How can a binder grip a surface that is greasy, charged and partly flexible all at once? This site on a YozE SAM-like domain-containing protein from Mesorhizobium sets helical tryptophans and histidines among charged side chains, next to a loop rich in glycine. The binder is a nanobody with three binding loops, CDR1 to CDR3. All structures and binding outcomes here come from computer prediction, with nothing measured in an assay.

Target sequence: MSPAYRSAAAWIDQALGHLAEAVEQMPDDRFLSEHQAAHDEPRSASVDMVATVFEREWWRRYPGGRDE

Starting nanobody: DVQLVESGGGLVQPGGSLRLSCAASGRTFNIIAMGWFRQAPGKEREFVVAIGKFGVTQDAVSLEGRFTISRDNAKNTVYLQINSLRPEDTAVYYCASLVGPSERRFRRPENYDYWGQGTLVTVSS

Folding the sequences together gives this model.
Amino acid sequence: MSPAYRSAAAWIDQALGHLAEAVEQMPDDRFLSEHQAAHDEPRSASVDMVATVFEREWWRRYPGGRDE
Amino acid sequence: DVQLVESGGGLVQPGGSLRLSCAASGRTFNIIAMGWFRQAPGKEREFVVAIGKFGVTQDAVSLEGRFTISRDNAKNTVYLQINSLRPEDTAVYYCASLVGPSERRFRRPENYDYWGQGTLVTVSS
Repeated sequence: MSPAYRSAAAWIDQALGHLAEAVEQMPDDRFLSEHQAAHDEPRSASVDMVATVFEREWWRRYPGGRDE
Repeated sequence: DVQLVESGGGLVQPGGSLRLSCAASGRTFNIIAMGWFRQAPGKEREFVVAIGKFGVTQDAVSLEGRFTISRDNAKNTVYLQINSLRPEDTAVYYCASLVGPSERRFRRPENYDYWGQGTLVTVSS
């Protein structure tokens, strides 16, 4: 495995970690809007990576439900 | 306009394993999650496990990881693998689908839009 390949994989991991942190801090209104929007996007590897981050946060925020 | 059909229930011995299936048909493109619930005699329907459109799973902590959900996207089918069966697992098992919008509580049965007819699992005592 080349050094360049390992560096790119590490960068992607870091970027996804930063995205997860940002998503965790989103206000609920924005989070729910963005989570729903992920279901409207055409599927691709990058869309799936982003949508998975939102789906994990969805499970975290609403495990037993949320009263409004 | 989503139809769900469960299968795979039956009589099993304690310590055994069982795999349930839930085939979805109809307008499935809006499903954001699929879940399994169960209802034992005299009890309320309770959450077992769910899987999101993008493959992230969530299970009930009290079930100690004995229940595993998986999905075959090509067949629009989810599976429930039940291991280390105990008599208290005896129940009718229901498959349910949750369509948008995403603000719904996935553990609450009243938030699921479509339900199967259920499949009975009996664990002999």

Numbering runs sequentially along each chain, without an antibody scheme. Swapped residues always belong to the nanobody, and the partners they touch belong to the target. Each mutant is built on and compared with the working design, the best so far.

## Mutant 1

What do I32Q, F54E, G55N and R107L do together? I32 touches target H39 and W58, F54 lies against H39, R43, A51 and E55, G55 hydrogen-bonds through its backbone to E55, and R107 meets P63 and G64.

The set is computed to be strongly unfavorable, with no reliable pose. Placing a carboxylate near target E55 may contribute.

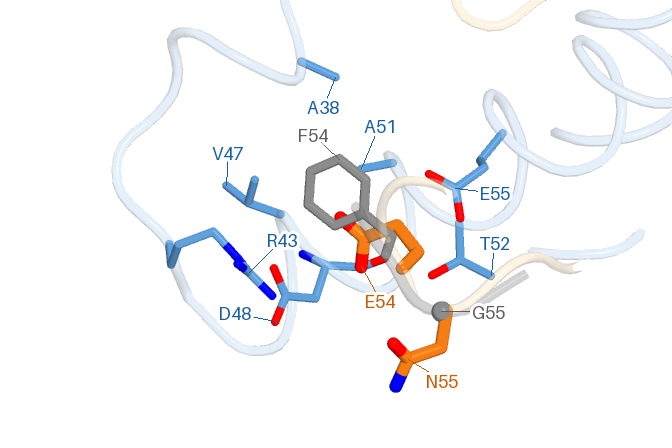
F54E and G55N overlaid on the earlier pose near target R43, D48 and E55, with old side chains gray, new ones orange and target residues blue. Dashes in these pictures mark polar contacts in a single prediction; a bond that most other predictions lack is treated as absent in the text.

## Mutant 2

What about F54R, G55H and R107K? The first two positions face target E55, while R107 hydrogen-bonds to the backbone of P63.

This mutant comes out far behind in the prediction and finds no dependable placement. Positive charge near target E55 may not make up for losing the phenyl ring.

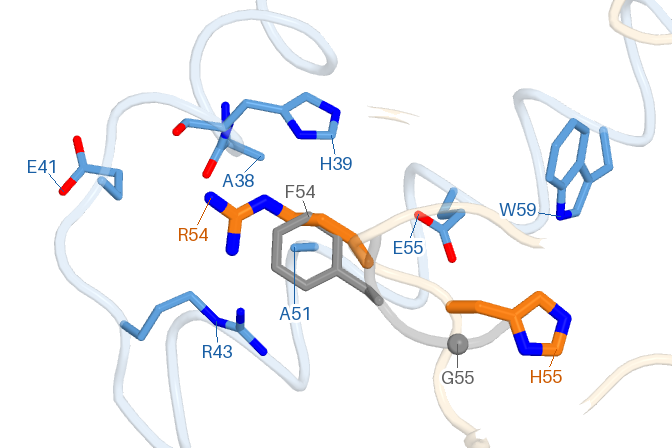
F54R and G55H overlaid on the earlier pose near target H39, R43 and E55.

## Mutant 3

How do F54Y, P101Y and F106L fare? F54 rests by target A51, P101 grazes Q36, and F106 contacts W59, Y62 and P63.

They are expected to reduce affinity sharply. With the pose uncertain, added bulk at 54 or 101 cannot be separated from the lost ring at 106.

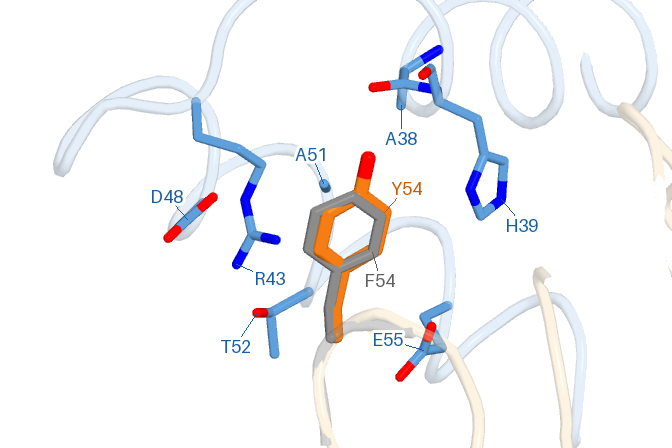
F54Y overlaid on the earlier pose near target R43, D48 and A51.

## Mutant 4

What follows from G52K, K53H, Q58V and R107S? G52 skims target E55 and W59, K53 hydrogen-bonds to H39 and E55, Q58 touches W59, and R107 holds P63.

The combination is computed to be very unfavorable, and no trustworthy complex forms. Lysine may not fit where glycine sat.

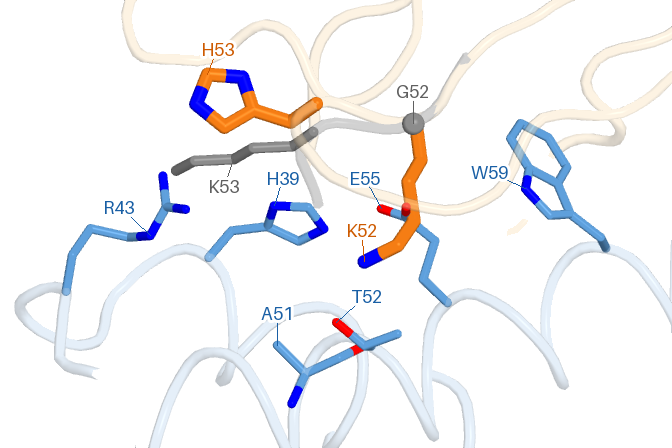
K53H and G52K overlaid on the earlier pose near target H39, E55 and W59.

## Mutant 5

Where do F29S and F106Y lead? F29 has no consistent partner, while F106 sits against target W59, Y62 and P63.

The pair comes out ahead in the prediction and becomes the working design. Y106 keeps W59 and Y62, with P63 contact varying between models, and nanobody A50 now reaches W59. S29 stays clear of the target. Tyrosine plausibly preserves aromatic packing while adding a water-friendly edge, though either swap could explain the gain.

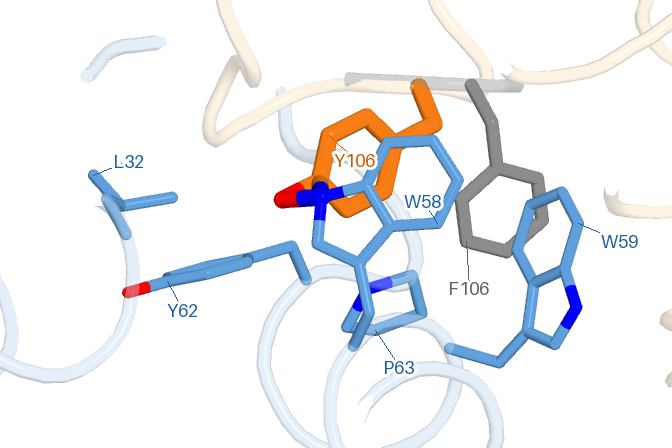
F106Y beside target W59, Y62 and P63.

## Mutant 6

What happens with Q58A, P101S and E103S? Q58 contacts target W59, P101 brushes Q36, and E103 brushes L32, W58 and Y62.

These swaps are expected to enhance affinity, and all are carried forward. A58 still meets W59, while the serines touch the target only lightly. Smaller side chains may let the loops settle, but the contacts offer no clear explanation.

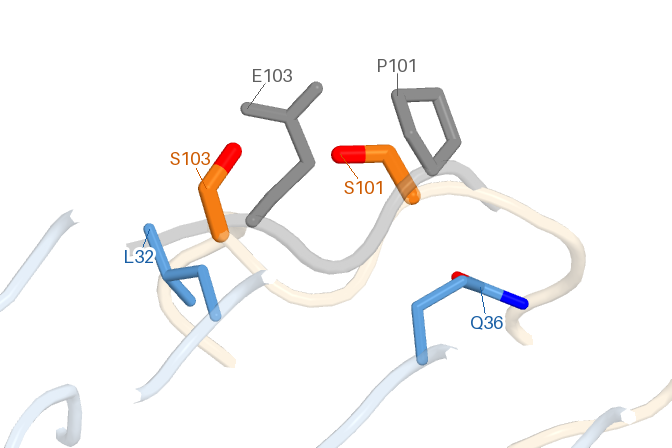
E103S and P101S near target L32 and Q36.

## Mutant 7

What is the effect of I51W with F54K? I51 just reaches target W59, and F54 now also contacts D48.

The prediction puts this mutant far behind, without a settled pose. Lysine lacks the ring's flat face, and tryptophan may crowd the base of CDR2.

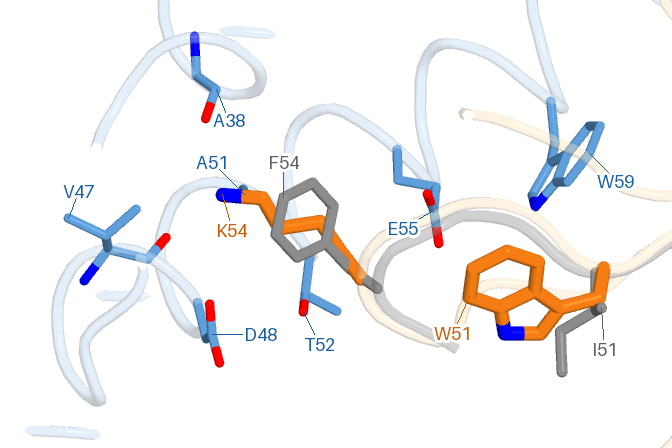
F54K and I51W overlaid on the earlier pose near target D48, E55 and W59.

## Mutant 8

How does the site take I32M, F54V, V56I and Y106L? I32 touches target H39 and W58, F54 and V56 flank E55, and Y106 rests on W59, Y62 and P63.

A large drop in affinity is expected, and the placement is unreliable. Every replacement is hydrophobic, suggesting that shape matters beyond greasiness.

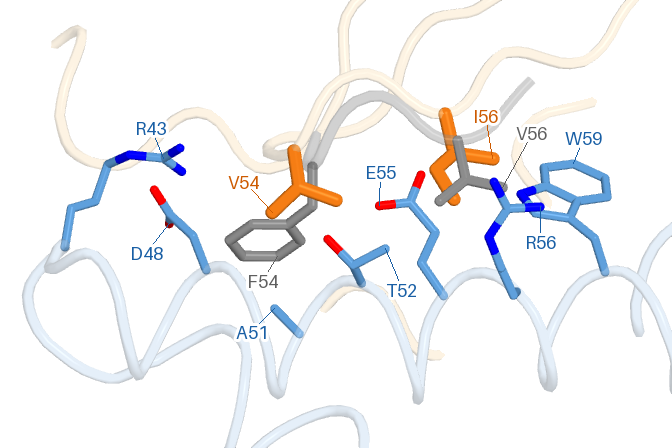
F54V and V56I near target A51, E55 and W59.

## Mutant 9

What comes of A50Y, V56I, S103L and R107L? A50 and V56 contact target W59, S103 skims L32 and Y62, and R107 runs along P63, G64 and D67.

This set is computed to be highly unfavorable and yields no credible pose. Extra bulk around target W59 is one possible cause.

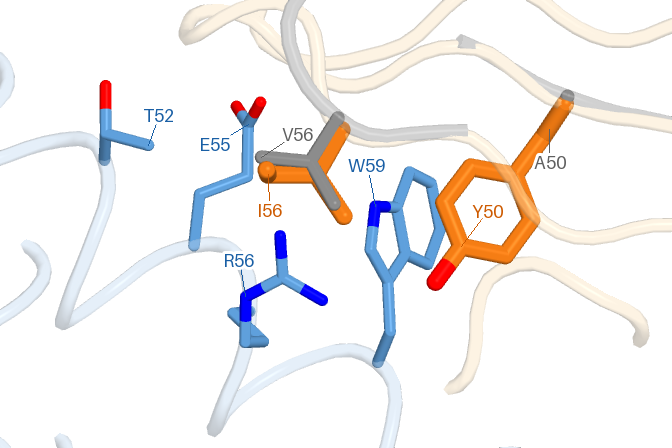
V56I and A50Y overlaid on the earlier pose near target R56 and W59.

## Mutant 10

And F54Y, G100L, Y106F and R107D together? F54 lies by target A51, G100 grazes Q36, Y106 meets W59, Y62 and P63, and R107 hydrogen-bonds to P63 and D67.

They come out far behind in the prediction. Y54 keeps the old contacts, but F106 and D107 lose their backbone bonds to the target loop, and nanobody S102 loses its bond to W58. The damage seems centered on CDR3, where aspartate may be repelled by target D67.

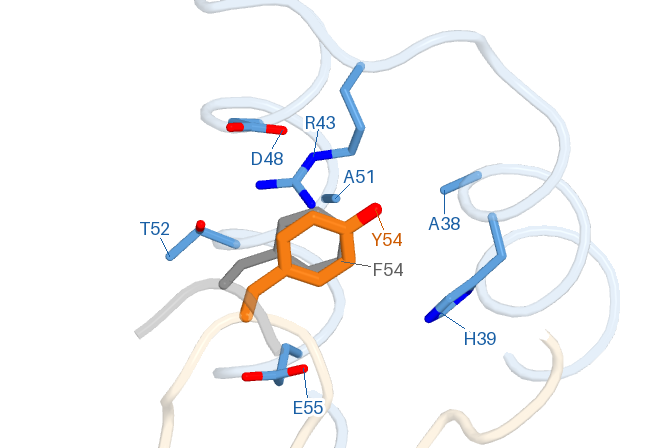
F54Y among target H39, R43, D48 and E55.

## Mutant 11

What results from A58E, R105P and R108N? A58 touches target W59, R105 contacts Y62, P63 and G64 and forms a salt bridge with E68, and R108 skims G64 and G65.

Affinity is expected to fall steeply, and no pose is convincing. A charge pressed against target W59 could be costly, though no swap is isolated.

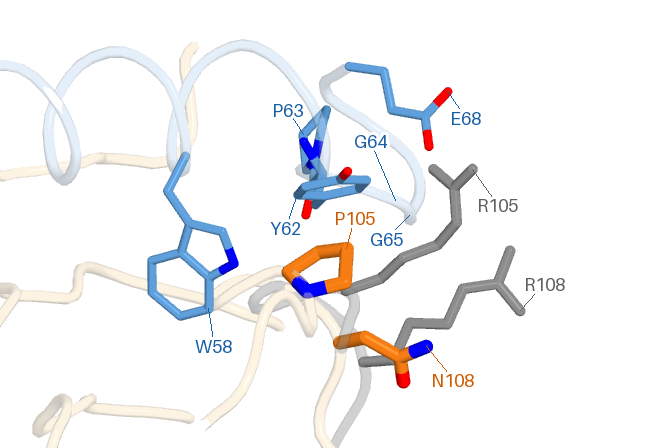
R105P and R108N overlaid on the earlier pose near target G64, G65 and E68.

## Mutant 12

How does R105P behave alongside N30S, I32V and K53A? R105 pairs with target E68, N30 has no regular partner, I32 touches H39 and W58, and K53 touches H39 and bonds to E55.

The result is computed to be favorable, making this the working design. V32 keeps both partners, A53 keeps the backbone bond to E55, and P105 retains only G64. S30 grazes H39, and nanobody I31 gains a backbone hydrogen bond to it. Trimming may let CDR1 approach more closely. The salt bridge appears dispensable, and proline alone probably does not explain mutant 11.

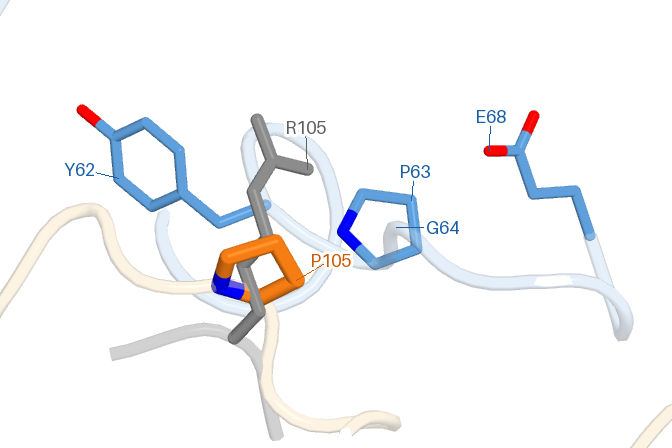
R105P near target P63, G64 and E68.

## Mutant 13

What do I31L, A33M, A50S and S101Y bring? I31 bonds to target H39, A33 contacts W58 and W59, A50 contacts W59, and S101 now hydrogen-bonds to H35 and Q36.

The mutant lands far behind in the prediction, its pose unresolved. Methionine and tyrosine may overfill spaces that small residues occupied.

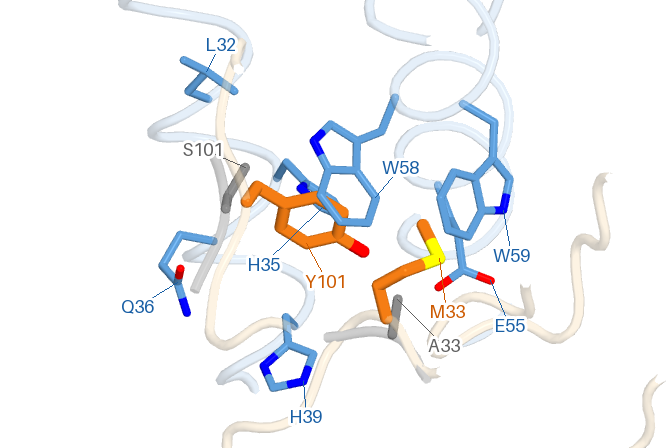
S101Y and A33M overlaid on the earlier pose near target H35, Q36 and W58.

## Mutant 14

What about S30T with A58I? S30 lightly touches target H39, and A58 lies against W59.

The pair is computed to be strongly unfavorable. I58 still contacts W59, while T30 drifts from H39. Branched side chains may fit poorly, but these modest contact changes do not explain so large a loss.

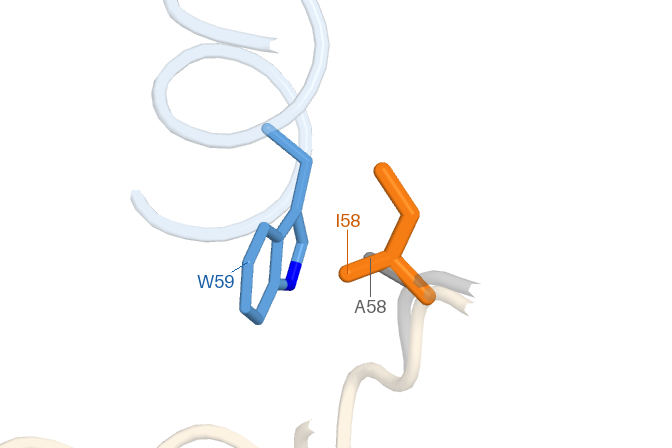
A58I beside target W59.

## Mutant 15

How do G52S and Y106E turn out? G52 skims target E55 and W59, while Y106 contacts W59, Y62 and P63.

They are expected to reduce affinity greatly, leaving no reliable pose. Glutamate probably suits this patch of rings poorly, and position 52 may lack room even for serine.

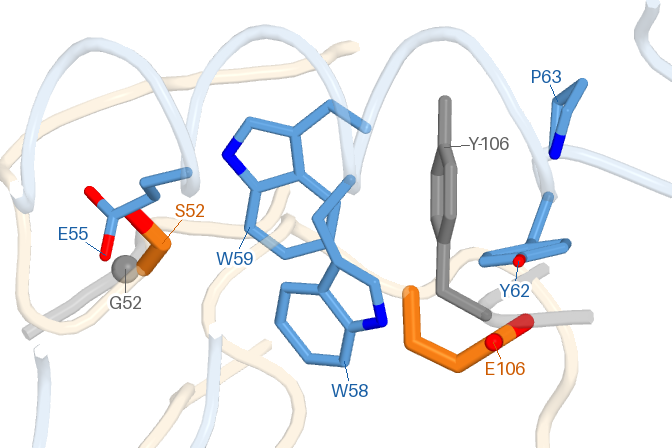
Y106E and G52S overlaid on the earlier pose near target E55, W59 and Y62.

## Mutant 16

What changes with L98I and Y106S? L98 touches target W58, and Y106 adds a backbone bond with Y62 to its ring contacts.

This mutant comes out behind in the prediction. The pose shifts: I98 leaves W58, S106 bonds to the backbone of G64, and CDR1 loses contacts with H39 and W58. New contacts from nanobody V56 and R104 apparently cannot replace the packing around the tryptophans.

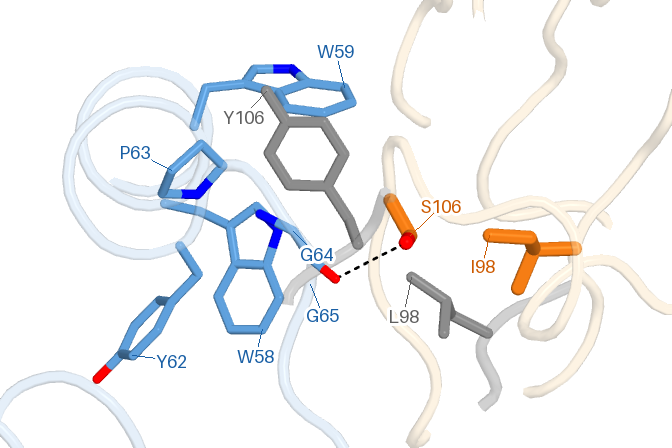
Y106S and L98I near target W58, W59 and G64.

## Mutant 17

Where do F54H, G100K, S102L and R107N leave things? F54 spans target H39 to E55, G100 grazes Q36, S102 bonds to W58, and R107 holds P63, G64 and D67.

The computed effect is very unfavorable. H54 gains a hydrogen bond to E55 but loses H39 and R43, K100 has no steady partner, and N107 keeps only G64. L102 touches H35, Q36 and W58 without the backbone bond, and nanobody S101 loses H35. Several anchors seem to loosen together.

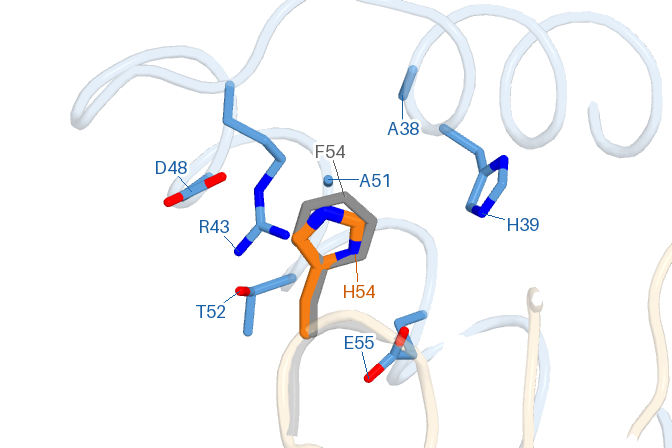
F54H near target D48, A51 and E55.

## Mutant 18

What do S29Q, F54N, V56S and R107Y produce? S29 brushes target H39, F54 lies against A51 and E55, V56 contacts E55, R56 and W59, and R107 follows the target loop.

Much lower affinity is expected, with no dependable pose. Small polar residues at 54 and 56 probably give up too much nonpolar packing.

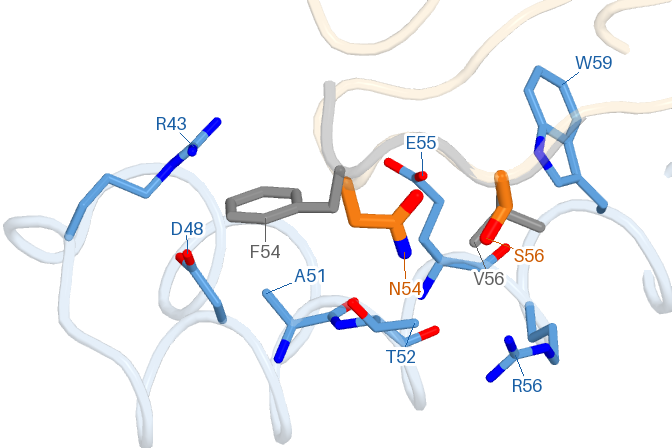
F54N and V56S overlaid on the earlier pose near target E55, R56 and W59.

## What the target wants

Mutant 12 is the overall best, far ahead of the start in the prediction, with a moderately confident interface. It carries F29S, N30S, I32V, K53A, Q58A, P101S, E103S, R105P and F106Y.

Final nanobody: DVQLVESGGGLVQPGGSLRLSCAASGRTSSIVAMGWFRQAPGKEREFVVAIGAFGVTADAVSLEGRFTISRDNAKNTVYLQINSLRPEDTAVYYCASLVGSSSRPYRRPENYDYWGQGTLVTVSS

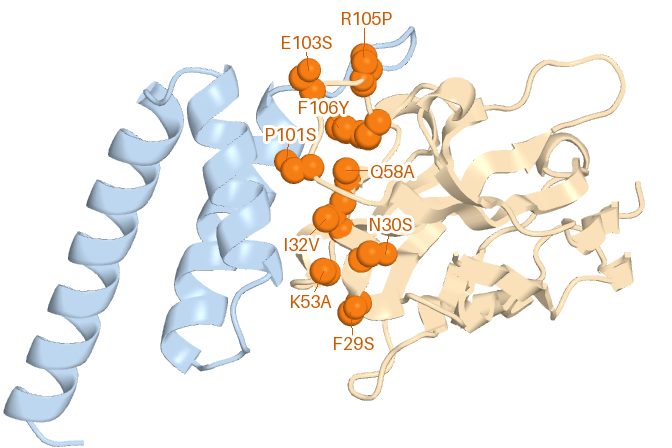
The final complex, with the target pale blue, the binder pale orange and side chains that differ from the start as orange spheres.

The predictions favor nonpolar cover for target W58 and W59, supplied by nanobody V32, A33, A50, V56, A58 and L98, with an aromatic ring, preferably tyrosine, at 106. They favor phenylalanine at 54, within a CDR2 whose backbone hydrogen-bonds to target E55. Small serines at 101 and 102 suit target H35, Q36 and W58, while arginine at 107 follows the target loop from P63 to D67.

The predictions disfavor replacing F54 or R107, removing the ring at 106, enlarging G52, and adding bulk or charge against the tryptophans. Since every mutant combines swaps, these preferences are inferred from patterns and remain unproven for any single position.